Interviewer: The target is excinuclease ABC subunit C from Algoriphagus, possibly one domain of it: MPCYFYILYSTKLDKFYVGHTCEDLGERVRKHLTNHQGFTSKAKDWELVYFEEYNDKKEAFSRERQVKSWKSKKRIKELIESKS

The starting binder is an antibody Fv: VH: EVQLQQSGPELVKPGASVKMSCKASGYTDEDDHFNWVKQSHGKSLEWIGRIHLSPDFKFYNQKFKGKATLTVDKSSRTAHMELRSLTSADSALYFCVRQPQYDNGALAYWGQGTTVTVSS VL: DILLTQSPAILSVSPGERVSFSCRASQSIFNYLHWYQQRTNGSPRLVIKYATTLNSGIPSRFSGSGSGTDFTLSINSVESEDIADYYCQQSLLIPRTFGGGTKLEIK

This is the structural model for those sequences.
């Protein structure tokens, strides 16, 4: 079952959310949009802007930690733009 | 009801630039996105990119980077697209499309289109 | 980029018949698939969003099904006003991409 590293963007908040999941990615994003708790509950315009597929949860989680460690919107934007 | 009014048709020479506009009217959520779509030969649809009124954050289809530049004027709720270095391949119908913030990538409201004709 | 392949290029049916439009994605796009109708000289109109959800103002004879890579738009009893080109579009990834379209003709 594939796992995913993914990035959401909210234009309203001008913020990125970084996560991973081994669930269906479509369902995971829908949960963020209907979530009444947590960081993503602060907006309704979260949109998937980037993902990478992995065979292993450990790899997807490791990628999430790496990108979070950047603490840099600029680097996240560069990542999204380099792939798209 | 939301309406998108696009600027009129453009007949231009190769090598020139053209800047078209799209003005949103009617009530909408303030955080909607403006998307641009090219339709060639009355059938082929290509997504060019999108831009939000504020902040000025843009996504481009890489195919159109360097060709298209998206901007917005939030005070007038008007989006603009400039196409540069025009060739006959740029002759097409260009749609402005509004994406409601709660519909991830579903293109709900379409303008009437702006025809660009590049004459040789 | 995610490729969407629509088939057939042309559907020709009699009024009142059921018709189905096919869209296949080059990779799983889950339910991030939307359908549009474009009449001659008109702008595209959103018909189905998220594979199965009927957009507001669209007649109930339209329906959508599928997920992953295989998607279908159906009209259960075709009317003359349904003559149009139909497009699928994915919104999982940037750039957004469209299928090549299927033309519906009425005999």
């Amino acid at each position: 079952m594939p796992c995913y590293f993914y990035i959401l963007y909210s234009t309203k908040l001008d913020k990125f959310y970084v996560g991973h999941t081994c669930e269906d990615l479509g369902e995971r994003v829908r949960k963020h949009l209907t979530n009444h708790q947590g960081f993503t509950s602060k907006a309704k315009d979260w949109e998937l802007v980037y993902f990478e597929e992995y065979n292993d949860k450990k790899e997807a989680f490791s990628r999430e930690r790496q990108v979070k460690s950047w603490k840099s919107k600029k680097r996240i934007k560069e990542l999204i733009e380099s792939k798209s | 009801e939301v309406q998108l009014q696009q600027s009129g048709p453009e007949l231009v020479k190769p090598g020139a630039s053209v800047k078209m506009s799209c003005k949103a009217s009617g009530y909408t959520d303030e955080d909607d996105h403006f998307n641009w779509v090219k339709q060639s030969h009355g059938k082929s649809l290509e997504w060019i990119g999108r831009i939000h009124l504020s902040p000025d954050f843009k996504f481009y289809n890489q195919k159109f980077k360097g060709k298209a530049t998206l901007t917005v004027d939030k005070s007038s709720r008007t989006a603009h697209m400039e196409l540069r270095s025009l060739t006959s391949a740029d002759s097409a119908l260009y749609f402005c499309v509004r994406q409601p913030q709660y519909d991830n990538g579903a293109l709900a409201y379409w303008g009437q289109g702006t025809t660009v004709t590049v004459s040789s | 980029d995610i490729l969407l392949t629509q088939s057939p290029a042309i559907l020709s049916v009699s009024p009142g018949e059921r018709v189905s439009f096919s869209c296949r994605a080059s990779q799983s796009i889950f339910n991030y698939l939307h359908w549009y109708q474009q009449r001659t000289n008109g702008s595209p109109r959103l018909v189905i969003k998220y594979a199965t959800t009927l957009n507001s103002g669209i007649p109930s004879r339209f329906s959508g099904s599928g997920s992953g890579t295989d998607f279908t738009l159906s009209i259960n009893s075709v009317e003359s006003e349904d003559i149009a080109d139909y497009y699928c579009q994915q919104s999982l990834l940037i750039p957004r991409t469209f299928g090549g379209g299927t033309k519906l003709e009425i005999k």

Where do they meet?

Designer: I number each chain sequentially, marking heavy-chain residues H: and light-chain residues L:, and leaving the target's bare. Target E47, on a strand, forms salt bridges with H:R50 and L:R96. CDR-H2 covers a largely hydrophobic patch including Y9, F16, V49 and I80, while the light chain reaches L48, F51 and the helix at G26. Structures and outcomes alike are computed predictions, never measurements. Each variant is compared with the incumbent, the best design so far.

Interviewer: Is binding impaired by H:F59->M with L:L92->K?

Designer: Yes, it's predicted to be impaired. In the incumbent, H:F59 in CDR-H2 rests against V49 and I80, and L:L92 in CDR-L3 against L48. The variant has no reliable placement on the target. A flexible methionine or a charged lysine could each suit those greasy surfaces less well.

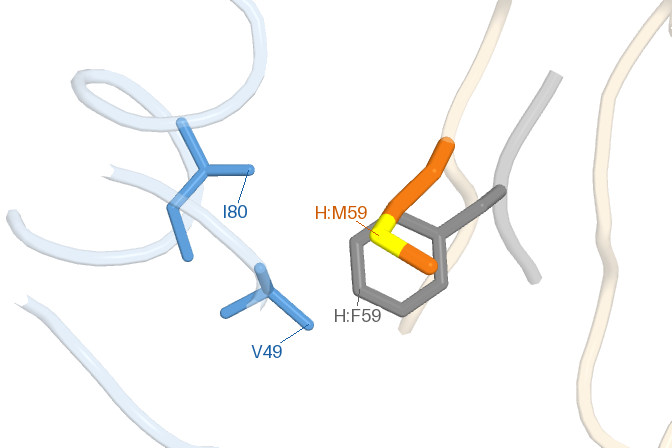
H:F59->M beside target V49 and I80, with the old side chain gray, the new one orange and target residues blue. In every panel, a dashed line is a polar contact in that particular model; the text follows the consensus of the predictions, so the two can differ.

Interviewer: Does the variant with H:P55->Y and L:F30->Y show enhanced affinity over the incumbent?

Designer: No, predicted affinity is diminished. H:P55 in CDR-H2 touches D14, and L:F30 in CDR-L1 lies along D24, L25 and G26. Both edits add bulk, but the variant's docking is too uncertain to show whether either crowds the target.

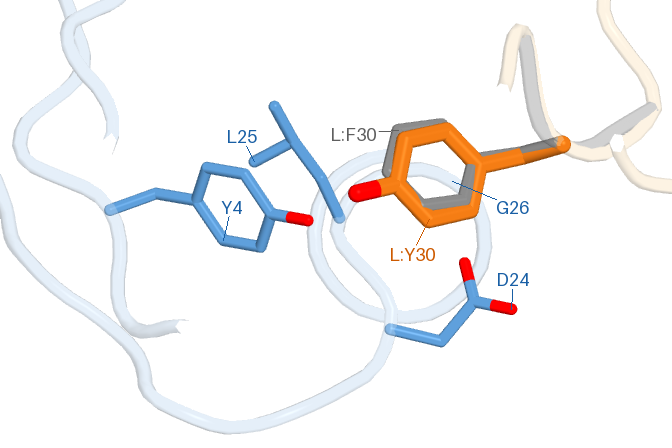
L:F30->Y, overlaid on the incumbent's pose, with target Y4, D24, L25 and G26.

Interviewer: Do H:F59->I and L:L93->E render the binder less effective?

Designer: Yes, less effective in the prediction, with no dependable pose. Isoleucine may cover V49 and I80 less well than the ring does, and glutamate puts a charge where L:L93, in CDR-L3, meets F51. Either could be responsible.

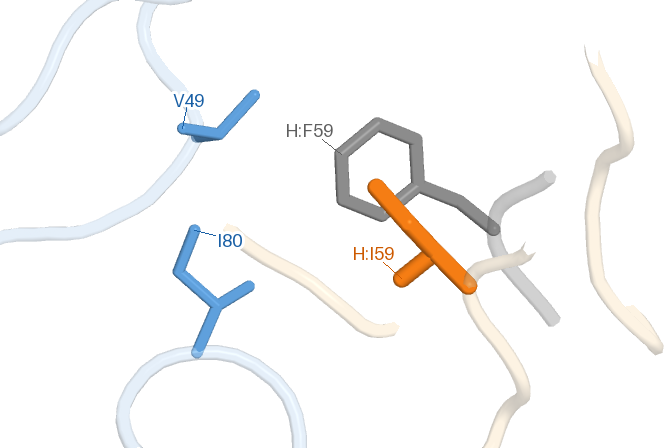
H:F59->I with target V49 and I80.

Interviewer: Would L:I94->R help or hurt the interaction?

Designer: Neither, really, as modelled. This CDR-L3 isoleucine only grazes V49, whereas arginine hydrogen-bonds to the backbone of V49 and I80. But the pose shifts, H:P55 leaves D14, and H:D31 comes near the like-charged D45. Those costs may cancel the gain, and the incumbent stays.

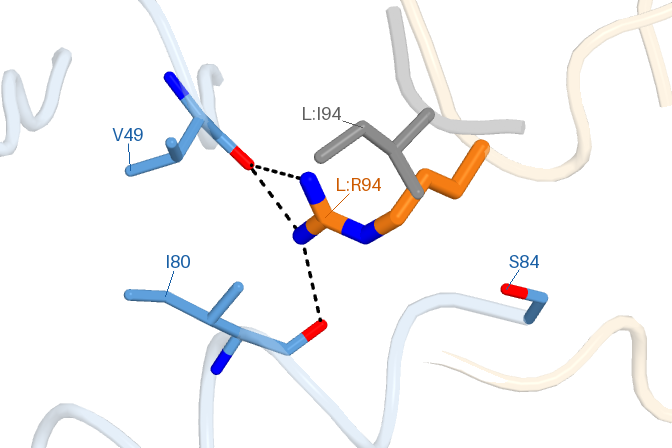
L:I94->R with target V49, I80 and S84.

Interviewer: How does H:P55->K with L:N31->D stack up against the incumbent?

Designer: Behind it on predicted binding. Lysine near D14 and a CDR-L1 aspartate near R30, which L:N31 just brushes, look like complementary charges. Yet no trustworthy pose emerges to show either pairing. Losing proline's rigidity might matter, though that is a guess.

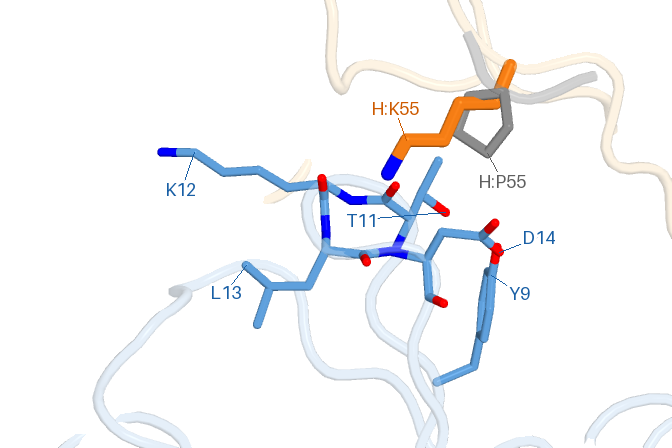
H:P55->K, overlaid on the incumbent's pose, with target Y9, T11, K12, L13 and D14.

Interviewer: Is binding preserved with L:F30->N and L:L93->I?

Designer: Preserved and greatly improved, by prediction, so this becomes the incumbent. Asparagine keeps the G26 contact while giving up D24 and L25, and isoleucine still meets F51. Elsewhere, L:S28 gains a hydrogen bond to D24, H:Q101 gains one to D45, and H:Y102 settles against D45, though H:Q99 loses its bond to E47. A polar residue may suit this acidic helix edge, but the edits share the credit.

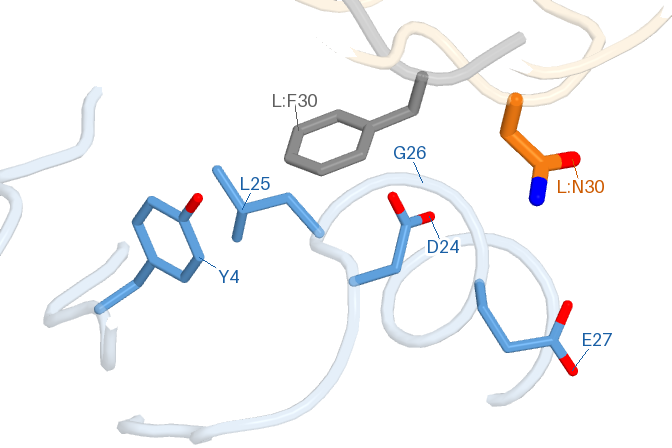
L:F30->N with target Y4, D24, L25, G26 and E27.

Interviewer: Is binding impaired by H:F57->Y with L:R96->L?

Designer: Yes, the prediction has it impaired. In CDR-H2, tyrosine keeps phenylalanine's contacts with Y9, F16 and K77. In CDR-L3, leucine gives up the E47 salt bridge and finds no stable partner, while H:Q101 lets go of D45. I suspect the missing positive charge.

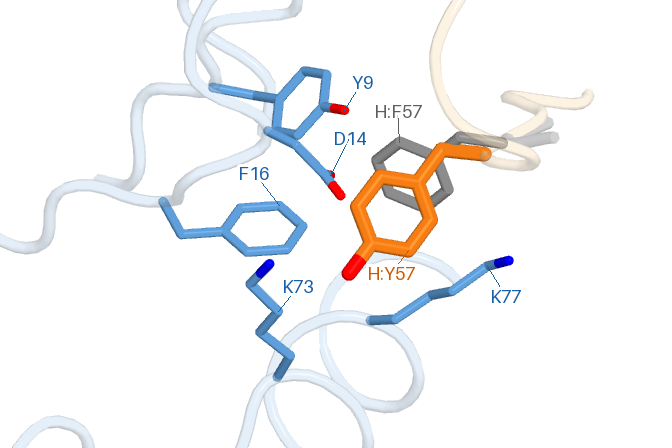
H:F57->Y with target Y9, D14, F16, K73 and K77.

Interviewer: Does the variant with L:Y32->F and L:I93->V show enhanced affinity?

Designer: Yes, predicted affinity is enhanced, and both edits carry forward. L:Y32 in CDR-L1 touches G26 and V29, and phenylalanine extends that to R30 and L33. Valine retains F51. L:L92 also reaches V29, and H:N104 bonds to the D45 backbone, while H:Y102 leaves D45. Dropping the hydroxyl plausibly lets the ring sit closer to the helix, though valine may contribute too.

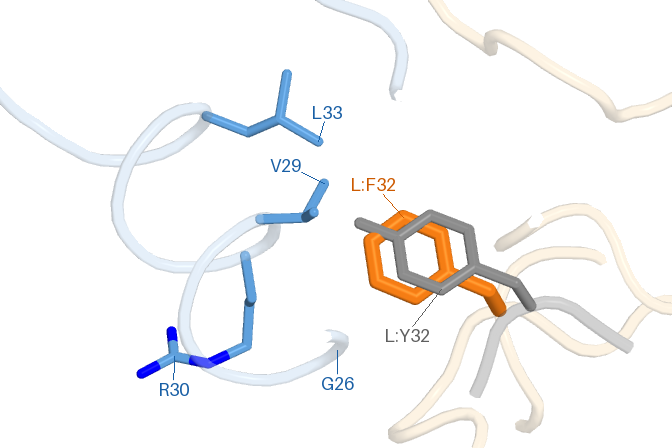
L:Y32->F with target G26, V29, R30 and L33.

Interviewer: Do H:P55->Y and L:R96->L render the binder less effective?

Designer: Yes, far less effective, as computed. Tyrosine touches D14 just as proline does, but leucine again forfeits the salt bridge, and a restored bond from H:Q99 to E47 doesn't rescue the variant. That strengthens the case for L:R96, although H:P55->Y also appears in an earlier setback.

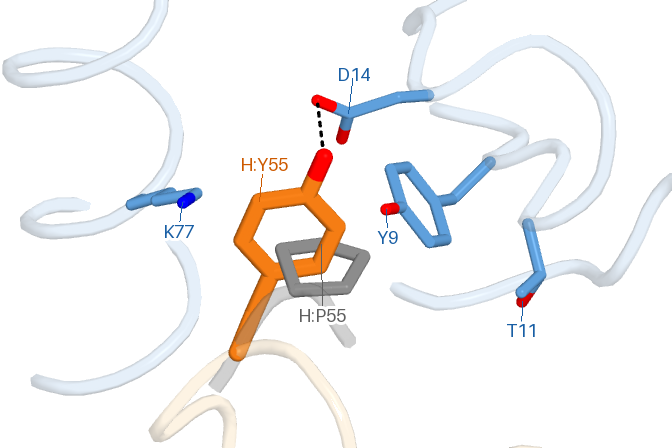
H:P55->Y with target Y9, T11, D14 and K77.

Interviewer: Would L:L92->K alone help or hurt?

Designer: It's predicted to hurt badly. The leucine now nestles among G26, V29 and L48, and with lysine the complex has no credible arrangement. This edit stands alone, so I infer that the nonpolar pocket between helix and strand tolerates a charge poorly.

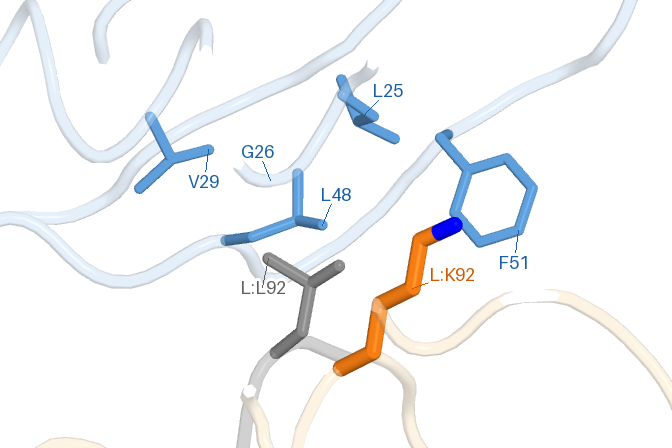
L:L92->K with target L25, G26, V29, L48 and F51.

Interviewer: How does L:L92->F stack up against the incumbent?

Designer: Behind it on modelled binding. The ring keeps G26 and L48 but trades V29 for L25. Farther away, framework residue H:K65 loses its hold on S84, and L:S28 its bond to D24. Being hydrophobic seems insufficient here, and leucine's shape probably matters as well.

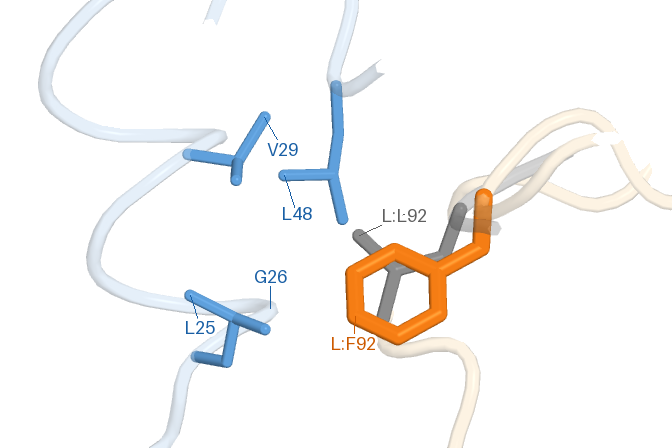
L:L92->F with target L25, G26, V29 and L48.

Interviewer: Is binding preserved with L:N30->Q and L:F32->I?

Designer: No, predicted binding is sharply reduced. In the incumbent, L:N30 touches G26 and hydrogen-bonds to E27, while L:F32 spans the helix from G26 to L33. The variant can't be placed with confidence. A longer amide might miss E27, or isoleucine might cover too little of the helix.

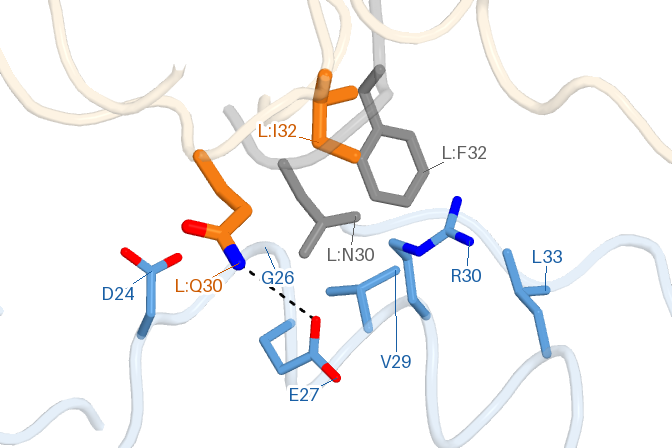
L:N30->Q and L:F32->I with target D24, G26, E27, V29, R30 and L33.

Interviewer: Is binding impaired by L:F32->H?

Designer: Yes, impaired, according to the prediction. Histidine keeps G26 and V29 and adds a hydrogen bond to the G26 backbone, but loses R30 and L33. L:N30 and L:N31 pick up contacts with E27 and R30. Apparently these gains don't replace a nonpolar ring reaching along the helix.

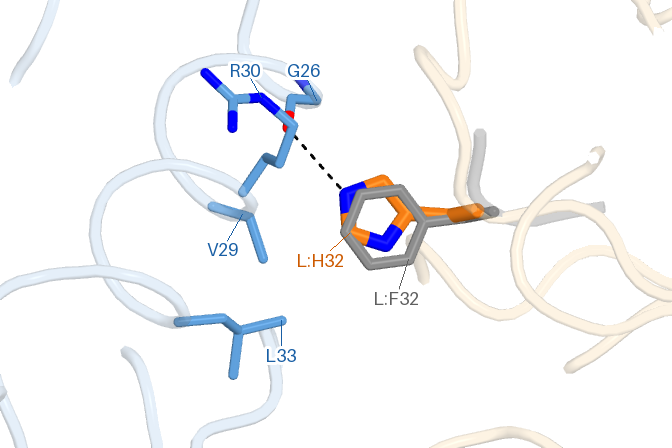
L:F32->H with target G26, V29, R30 and L33.

Interviewer: Does the variant with H:F57->D and H:N104->D show enhanced affinity?

Designer: No, predicted affinity is greatly diminished, and no convincing pose remains. H:F57 sits among Y9, F16, K77, I80 and E81, while H:N104 in CDR-H3 touches D45 and bonds to the backbone of D45 and W46. One aspartate removes a well-surrounded ring, and the other brings negative charge toward D45. Both are plausible liabilities.

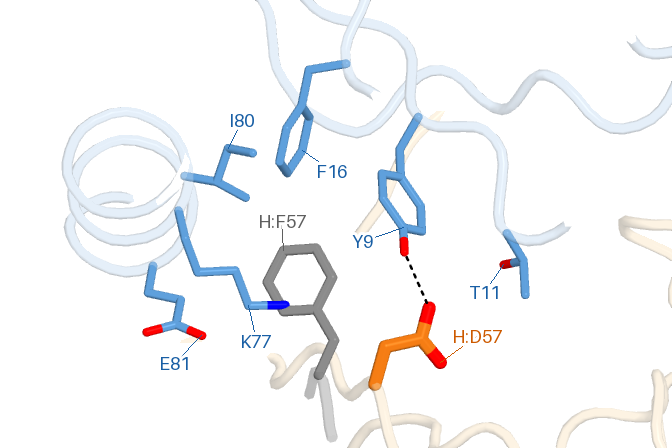
H:F57->D with target Y9, T11, F16, K77, I80 and E81.

Interviewer: Does L:N30->Y render the binder less effective?

Designer: No, it's predicted to be about equally effective, so the incumbent stays. Tyrosine gives up the hydrogen bond to E27 but lies against G26, E27 and R30, which may compensate. So this position has room for a ring, and small size alone is unlikely to explain asparagine's value.

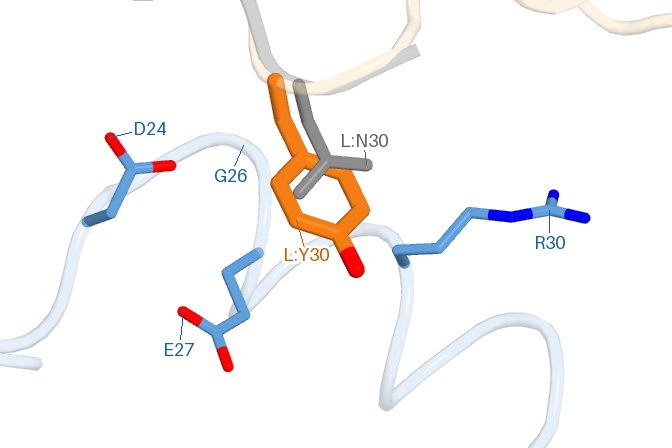
L:N30->Y with target D24, G26, E27 and R30.

Interviewer: Would H:N104->P help or hurt?

Designer: Help, the prediction says, and it becomes the incumbent. Proline gives up the backbone bonds to D45 and W46 and rests against D45 and E47, while H:Q99 regains its bond to E47. H:D31 takes over the T11 contact from H:H33, though it nears the like-charged D45, and L:S28 loses its D24 bond. Proline may stiffen CDR-H3 in a useful shape, but the contacts alone don't explain the gain.

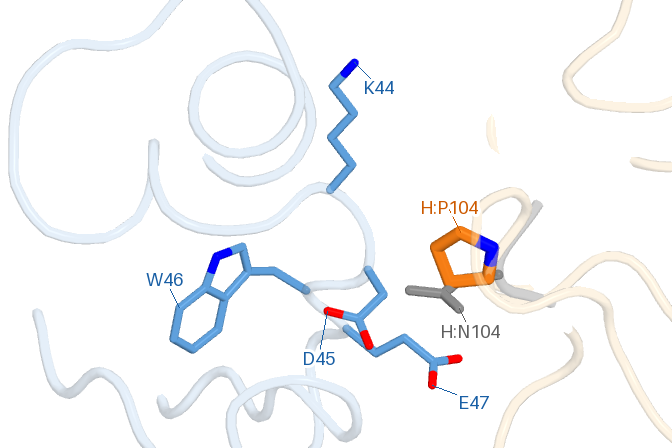
H:N104->P with target K44, D45, W46 and E47.

Interviewer: How does H:K58->L with L:F32->Y stack up against the incumbent?

Designer: Far behind it on predicted binding. H:K58 in CDR-H2 only skims E81 and S84, and leucine skims just E81. Tyrosine touches G26 and V29 but loses R30 and L33. H:Q99 also loses its E47 bond, while H:H33 returns to T11. The retreat along the helix echoes histidine's, though removing a positive charge near E81 could also matter.

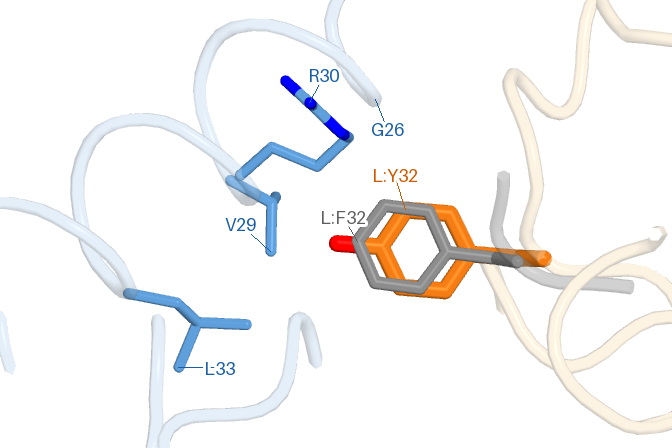
L:F32->Y with target G26, V29, R30 and L33.

Interviewer: Is binding preserved with L:I94->L?

Designer: Yes, essentially preserved in the prediction, and the incumbent stays. Leucine meets V49 just as isoleucine does, while H:D31 slips off T11. With arginine also roughly neutral earlier, this position seems permissive.

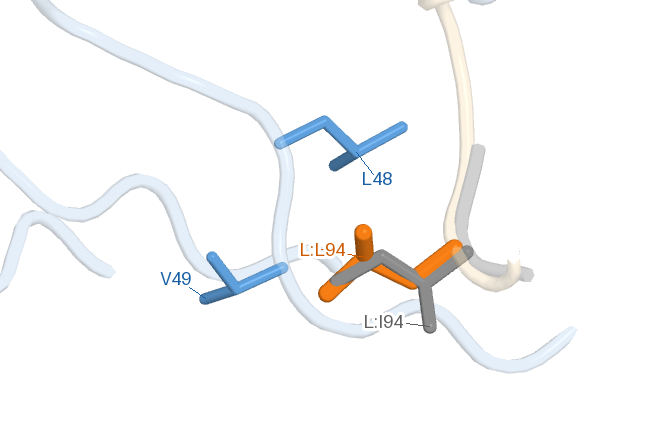
L:I94->L with target L48 and V49.

Interviewer: Which design comes out best overall?

Designer: The one carrying L:F30->N, L:Y32->F, L:L93->V and H:N104->P. Its predicted binding is far better than the start's, and its interface is modelled with confidence. Its sequence is: VH: EVQLQQSGPELVKPGASVKMSCKASGYTDEDDHFNWVKQSHGKSLEWIGRIHLSPDFKFYNQKFKGKATLTVDKSSRTAHMELRSLTSADSALYFCVRQPQYDPGALAYWGQGTTVTVSS VL: DILLTQSPAILSVSPGERVSFSCRASQSINNFLHWYQQRTNGSPRLVIKYATTLNSGIPSRFSGSGSGTDFTLSINSVESEDIADYYCQQSLVIPRTFGGGTKLEIK

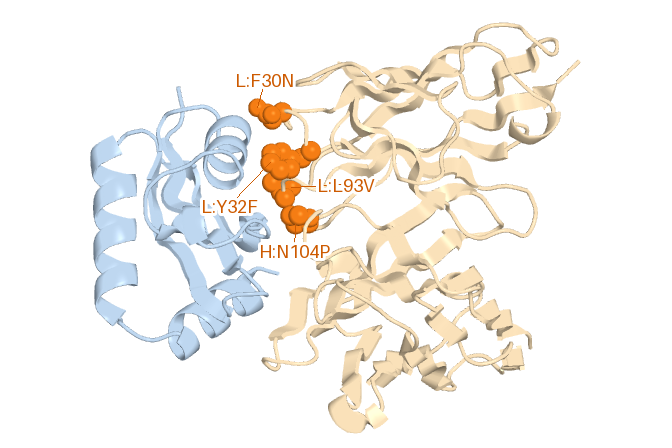
The whole final complex, with the target pale blue, the binder pale orange and side chains that differ from the start as orange spheres.

Interviewer: What does this target want from a binder?

Designer: The predictions favor positive charge around E47, supplied by H:R50 and L:R96, with nonpolar contacts on either side. On the light chain, they favor leucine at L:92 between V29 and L48, phenylalanine at L:32 reaching R30 and L33, and a small branched hydrophobe at L:93 against F51. L:30 accepts asparagine or tyrosine beside E27, and L:94 allows some variety.

On the heavy chain, they favor proline at H:104 against D45 and E47. They also favor keeping H:P55 by D14 and the rings of H:F57 and H:F59 over Y9, F16, V49 and I80, although those positions change only in paired edits.

Avoid lysine or phenylalanine at L:92 and histidine at L:32. With less certainty, avoid tyrosine at L:32, losing L:R96, and acids at H:57, H:104 or L:93. An added hydrogen bond is not enough to improve predicted binding here when it comes at the cost of existing packing.